Biochemist: The target is a DUF7691 domain-containing protein from Malaciobacter, and the binder is an 81-residue minibinder.

Target sequence: MSSEVIAYAVDRKKIKEIYGCKDKDFISDFMSEFSDEIEELAEDFDVNLSDFESRLDLIVNAKPYGEDDNVWIYNSLYEMFCQKYGELIEHEEFMCYLEDAIDDTPRTAFLQIPADKDFEGADYYSIAYEDLDTFKKIFLTKPSYAHEDYYIDEVNTIFDFAKENKRDLVFFAY

Starting binder: GLSESQREFLENVSEKLKEFEIRSKAIDKLLRKVGVTVDDELDITVDEEILSKFDKNELNRYYANFLYKLYMNKKRRDRRQ

Predicted structure:
Amino acid sequence: MSSEVIAYAVDRKKIKEIYGCKDKDFISDFMSEFSDEIEELAEDFDVNLSDFESRLDLIVNAKPYGEDDNVWIYNSLYEMFCQKYGELIEHEEFMCYLEDAIDDTPRTAFLQIPADKDFEGADYYSIAYEDLDTFKKIFLTKPSYAHEDYYIDEVNTIFDFAKENKRDLVFFAY
Amino acid sequence: GLSESQREFLENVSEKLKEFEIRSKAIDKLLRKVGVTVDDELDITVDEEILSKFDKNELNRYYANFLYKLYMNKKRRDRRQ
């Protein structure tokens, strides 16, 4: 069974500033910059490009969103934000049940999007740069599998990269 | 019994699990919310009491999220090859 987690090193402030920035050029530039990925998703999931643009518009203009909205579209936009303002950390398979390490930590809504409602289980978590040392210790001690070499190696790789680059961590679980 | 949309959801989920040959904890967690459990052979077991509470629109959203997770896992697997 897979429980792979993907990690980005990113300045979360840049992502938080997208919400309500009211920059109409950002919307068109983002849709253009990520056009290949968005077109692929739109085709694969039988939705329109406008489904991504309209949700991006809600984020950028801090507009209310509908209940029971398509959470995965927001999650895909979230990860693209991390790609735009951050860096995917190169690591081997990081097999981690995030709940085992951070189940007692309230999930903070740093982007103020529908995924914060936990509909279908929002699949991302974040750790501020200032908390990296604390959470690295938790990840290396709390999960029952924290003694496994493959797990230890990936925790070190991910947390050390973010620490060295003075970035926050954002995790996506799939 | 289950509605036609509920049966269709189960058939589609089962087909995609076998097609992609992917299983993850995130997918398991998502499917359990609608009463579906996946085993190591990628076969599903259904709690009909739970699943019967979901209408077509809700199941369409769960199915879309399920496909998205499969897609992202496949993309990672293909990149590592």

What is the site like?

Structural biologist: It mixes acidic target residues, including E4, E40, D44, E79 and E99, with hydrophobic ones such as F45, W72 and the terminal Y174. The binder meets it with helix 4, helix 2 and the loop before helix 2. All structures and binding outcomes here are computed predictions, with no measurements behind them.

Biochemist: What does S24->Y/R61->N do to the starting binder?

Structural biologist: Predicted binding is much weaker. Binder S24, in the loop, hydrogen-bonds to the backbone of target Y174, while R61, in helix 4, touches target F119 and forms a salt bridge with D68. Asparagine gives up that charge and tyrosine may crowd the loop, but the variant has no reliable pose to check this against.

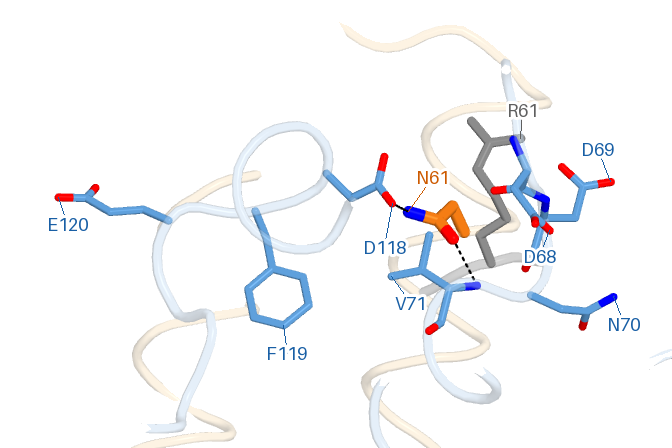
R61->N near target D68, F119 and E120, with the old side chain gray, the new one orange and target residues blue. Only one of the repeated predictions is pictured each time, with dashes for its possible hydrogen bonds; the text goes by what most predictions agree on, which may be fewer bonds.

Biochemist: And D28->V/Y71->S?

Structural biologist: Predicted affinity is about the same, so the start remains the running best. In helix 2, binder D28 only grazes target M1, and valine makes no lasting contact. In helix 4, Y71 hydrogen-bonds to target E40 and lies against L41, D44 and F45. Serine keeps only F45, and the contacts don't explain why that costs so little.

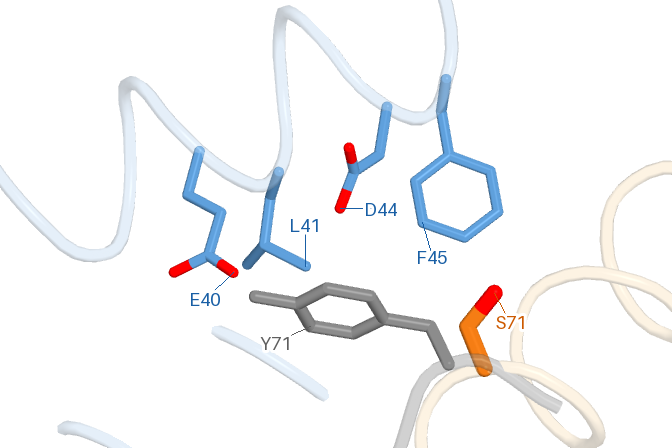
Y71->S beside target E40, L41, D44 and F45.

Biochemist: What about K25->Q/Y71->E?

Structural biologist: Predicted affinity falls. Binder K25, in helix 2, rests against target Y97 in the running best, but the variant's placement is uncertain. It loses a positive charge and adds a negative one where Y71 faces target E40 and D44, so repulsion is a plausible cause.

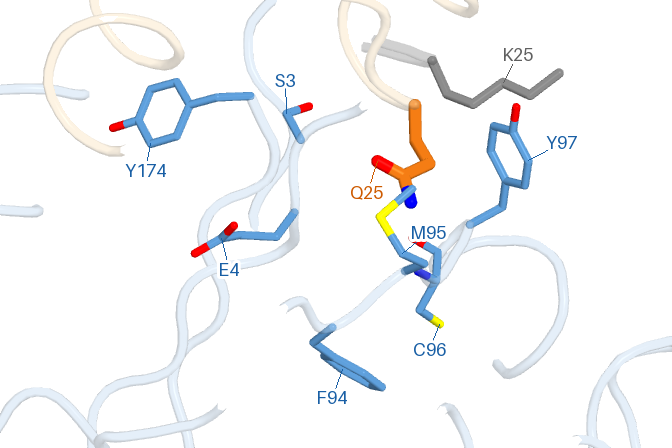
K25->Q near target C96, Y97 and Y174.

Biochemist: How does S24->L/Y62->K fare?

Structural biologist: Predicted affinity falls sharply. No dependable pose emerges. Binder Y62, in helix 4, only brushes target F119, whereas S24 has its hydrogen bond to target Y174. Both variants that enlarge S24 do badly, which suggests a need for a small polar residue, though neither isolates that edit.

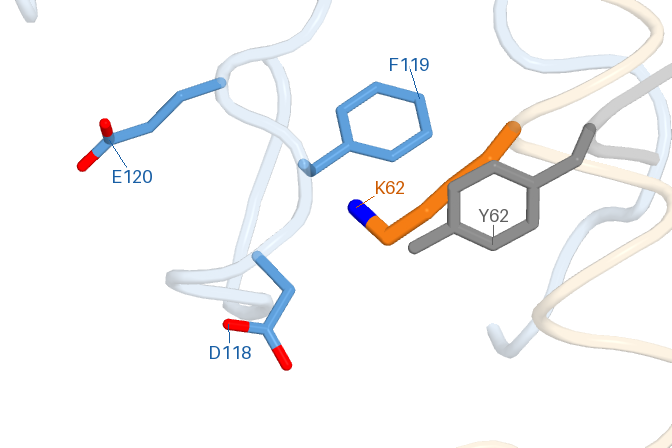
Y62->K beside target D118, F119 and E120.

Biochemist: What happens with R61->D/Y71->H/N73->V?

Structural biologist: Binding is predicted to be weaker. Binder N73, in helix 4, sits against target Y174 and hydrogen-bonds to its backbone, which a valine side chain cannot do. Aspartate at 61 would also face the like charge of target D68. Both explanations are inferences, since the new contacts are unresolved.

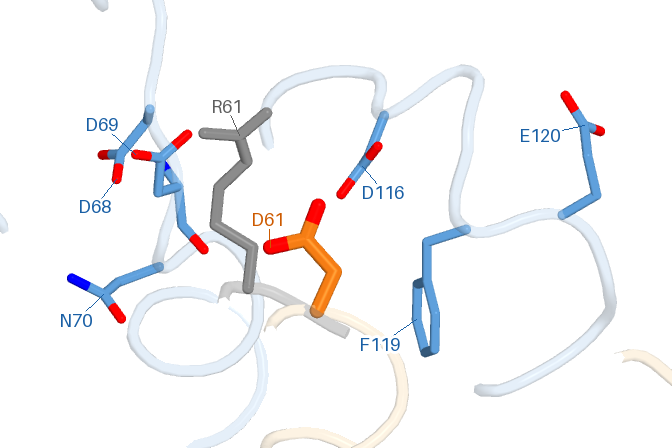
R61->D near target D68, D69 and F119.

Biochemist: And R61->Y/Y71->R/M72->K?

Structural biologist: Predicted binding is weaker than for the running best. Binder M72, in helix 4, lies against target Y174, and lysine would put a charge there, while tyrosine at 61 cannot form a salt bridge. Arginine at 71 could suit the nearby acids, but without a trustworthy pose these effects remain conjecture.

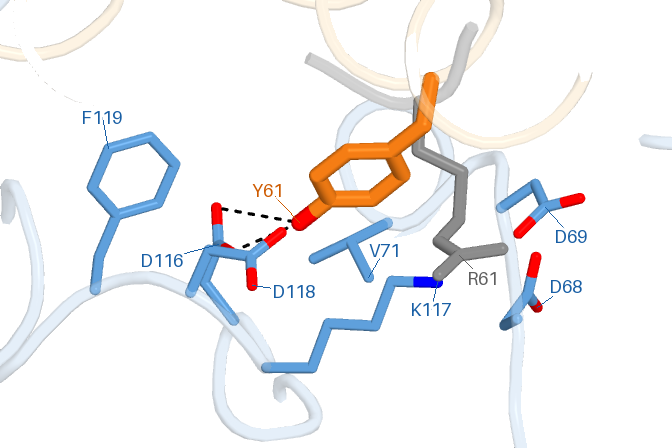
R61->Y near target D68, D69 and F119.

Biochemist: What comes of L67->Y/Y68->R?

Structural biologist: Predicted affinity falls. These helix 4 residues cover a largely aromatic patch: binder L67 meets target F45, and Y68 nestles among target F45, W72, S76 and Y174. The variant can't be placed reliably, but burying arginine's charge there is probably costly.

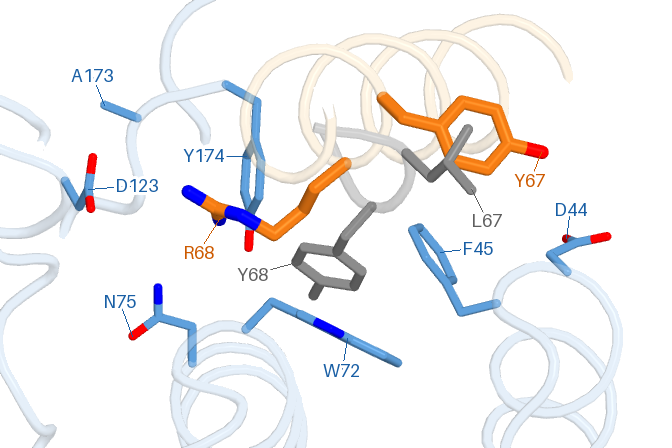
L67->Y/Y68->R near target F45, W72 and Y174.

Biochemist: How about L30->H/Y71->I?

Structural biologist: Predicted binding is essentially unchanged. Binder L30, in helix 2, has no stable contact, and histidine only skims target E120. Isoleucine at 71 keeps target D44 and F45 but loses L41 and the E40 hydrogen bond. Elsewhere, binder R61 leaves target D68, while binder K75 gains salt bridges to target E40 and D44, and binder R76 to E79. The gains and losses may cancel.

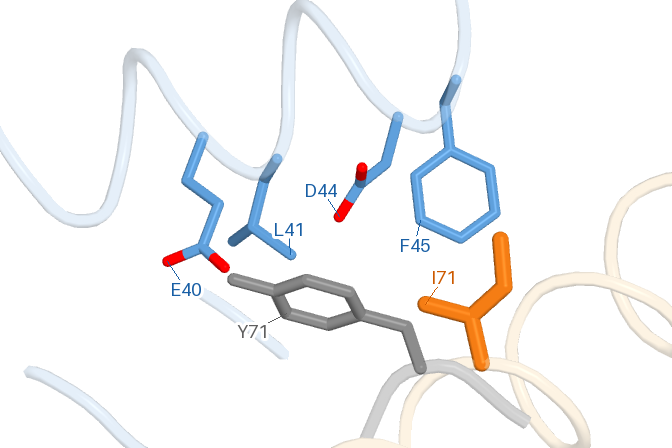
Y71->I beside target E40, L41, D44 and F45.

Biochemist: And R61->N/Y62->N?

Structural biologist: This gives weaker predicted binding. The pose is unclear, but the shorter, neutral side chains may not reach target D68 and F119. Every variant replacing binder R61 fares worse, consistent with a preference for positive charge beside these acidic loops, although it never changes alone.

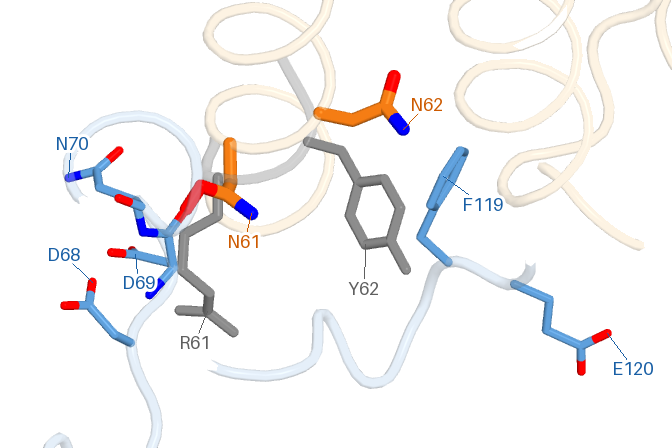
R61->N/Y62->N near target D68, F119 and E120.

Biochemist: What does R23->E/K29->R/Y68->L do?

Structural biologist: Predicted affinity falls steeply, so the start is still the running best. There, binder loop residue R23 touches target M1 and pairs backbones with S2, and K29, in helix 2, forms a salt bridge with target E99. Arginine at 29 preserves that charge, so I suspect the charge reversal at 23 or the lost ring at 68. There is no credible pose to distinguish them.

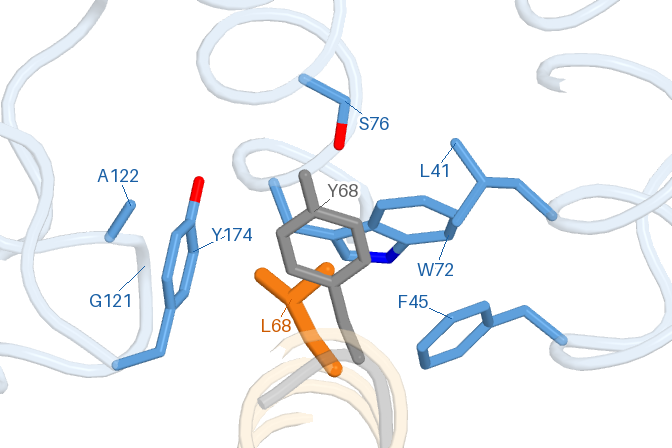
Y68->L among target F45, W72, S76 and Y174.

Biochemist: What about A64->K/M72->Q?

Structural biologist: Predicted affinity rises, and this becomes the running best. In helix 4, binder A64 touches target W72, whereas the longer lysine hydrogen-bonds to target N70. Glutamine at 72 keeps methionine's contact with target Y174. Binder R61 gains contact with target D69 and loses its D68 salt bridge, so that pairing looks dispensable. The new hydrogen bond may help, but the credit belongs to the edits jointly.

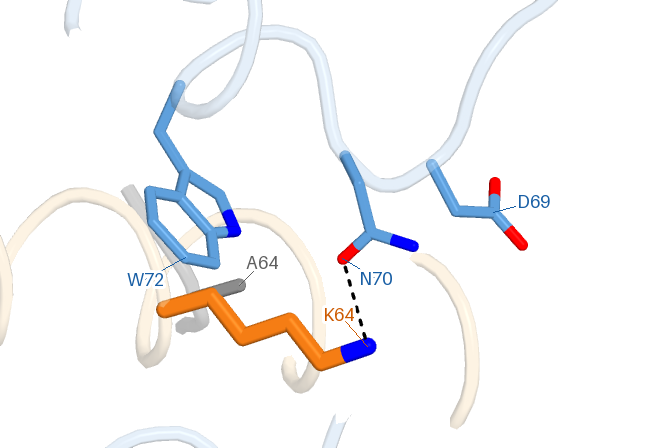
A64->K beside target D69, N70 and W72.

Biochemist: On that design, what does R23->Y/R76->Y do?

Structural biologist: Predicted binding is much stronger, and both edits carry forward. Binder R23 only brushes target M1 and S2 in the previous design, while tyrosine settles against M1, with hydrogen bonds involving the backbone to S2. In helix 4, Y76 gives up arginine's salt bridge to target E4 but still touches E4 and I6. It also reaches target E79 and Y174 and hydrogen-bonds to Y8 and E79. A ring tipped with a hydroxyl seems well suited to this partly polar pocket, though either edit could drive the gain.

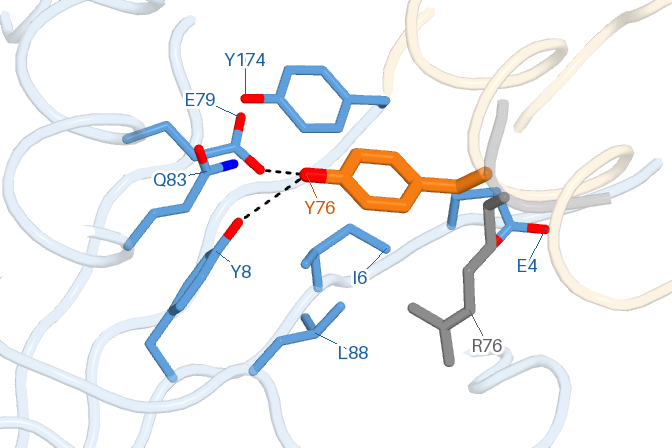
R76->Y among target E4, I6, Y8, E79 and Y174.

Biochemist: And D28->I/Y62->V?

Structural biologist: Predicted affinity holds about level, and the running best stays. Binder D28 touches target M1 and Y62 grazes target E120, while neither replacement keeps a steady contact. Binder K25 also loses target M1, and K29 its salt bridge to target D123. These contacts appear to be peripheral.

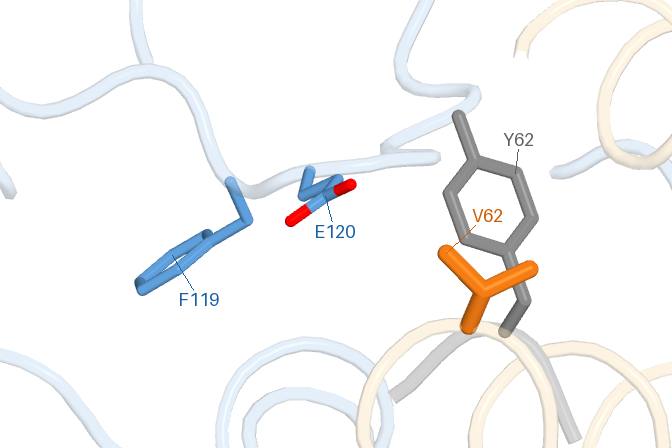
Y62->V beside target F119 and E120.

Biochemist: How does K25->R/K69->I/Y71->R fare?

Structural biologist: Predicted binding is stronger, making this the running best. Binder R25 keeps target M1, S2 and Y97, loses C96 and adds a salt bridge to E99. In helix 4, I69 trades lysine's hydrogen bond to the target G121 backbone for nonpolar contact with A122 and Y174. Binder R71 turns tyrosine's hydrogen bonds with target E40 and D44 into salt bridges while still lying along L41 and F45. Better charge matching plausibly contributes, but Y71->R also appears in an earlier variant with weaker predicted binding, so it guarantees nothing by itself.

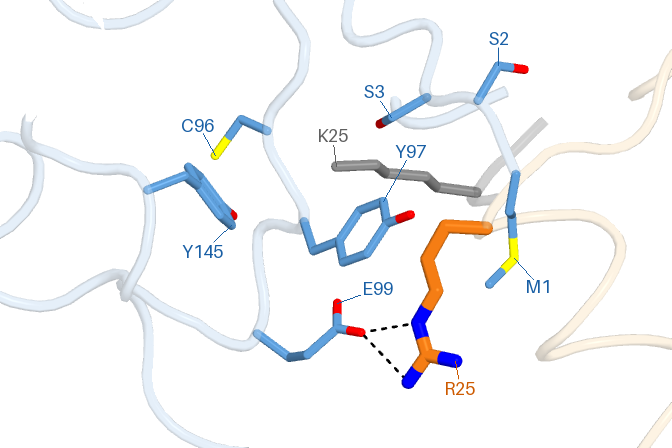
K25->R near target M1, S2, Y97 and E99.

Biochemist: What happens with Y68->L/K75->R/R79->K?

Structural biologist: Predicted affinity falls a long way, and these helix 4 edits are dropped. Binder R75 keeps the salt bridge to target E37, and K79 makes fuller contact with target L88. Leucine at 68 retains target F45, W72 and N75, exchanging S76 for Y174. Nearby, binder K64 shifts its hydrogen bond from target N70 to the F45 backbone, R61 loses target D69, and R71 loses target F45. Losing the ring may unsettle this whole face, which fits the other Y68 variants, though none changes it alone.

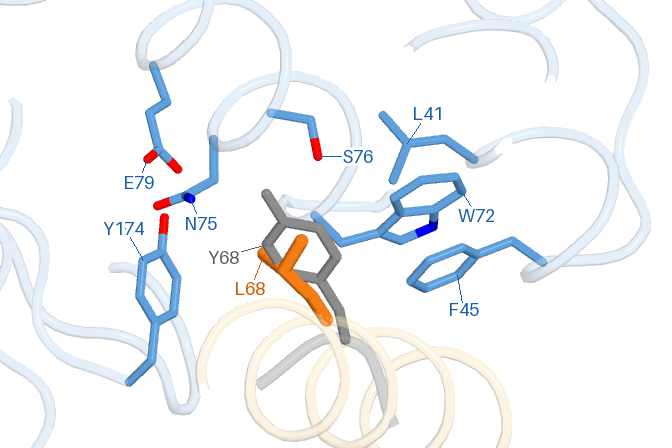
Y68->L among target F45, W72, N75, S76 and Y174.

Biochemist: Which design is best overall?

Structural biologist: The one carrying R23->Y/K25->R/A64->K/K69->I/Y71->R/M72->Q/R76->Y, whose predicted binding is much stronger than the start's, with a confidently modelled interface.

Final binder: GLSESQREFLENVSEKLKEFEIYSRAIDKLLRKVGVTVDDELDITVDEEILSKFDKNELNRYYKNFLYILRQNKKYRDRRQ

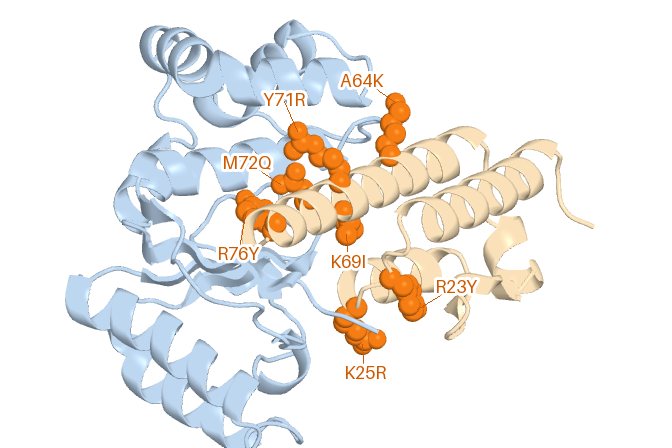
The final complex, with the target pale blue, the binder pale orange and side chains that differ from the start as orange spheres.

Biochemist: So what does this target want from a binder?

Structural biologist: The predictions favor a hydrophobic core on binder helix 4: L67 against target F45, an aromatic Y68 against F45 and W72, I69 against A122 and Y174, and Y76 hydrogen-bonding to Y8 and E79. Around target Y174, they favor neutral polar residues, with binder S24 and N73 bonding to its backbone and Q72 lying against it while bonding to target E79. Binder Y23 holds the target's N-terminus, and K64 reaches target N70.

At the edges they favor long, positive side chains: binder R25 and K29 for target E99, R61 for E120, R71 for E40 and D44, K75 for E37, and R80 for E4. They disfavor variants that enlarge binder S24, replace Y68, remove the positive charge at 61, or put acids at 23 or 71. Because the edits always come in groups, each of these preferences is an inference.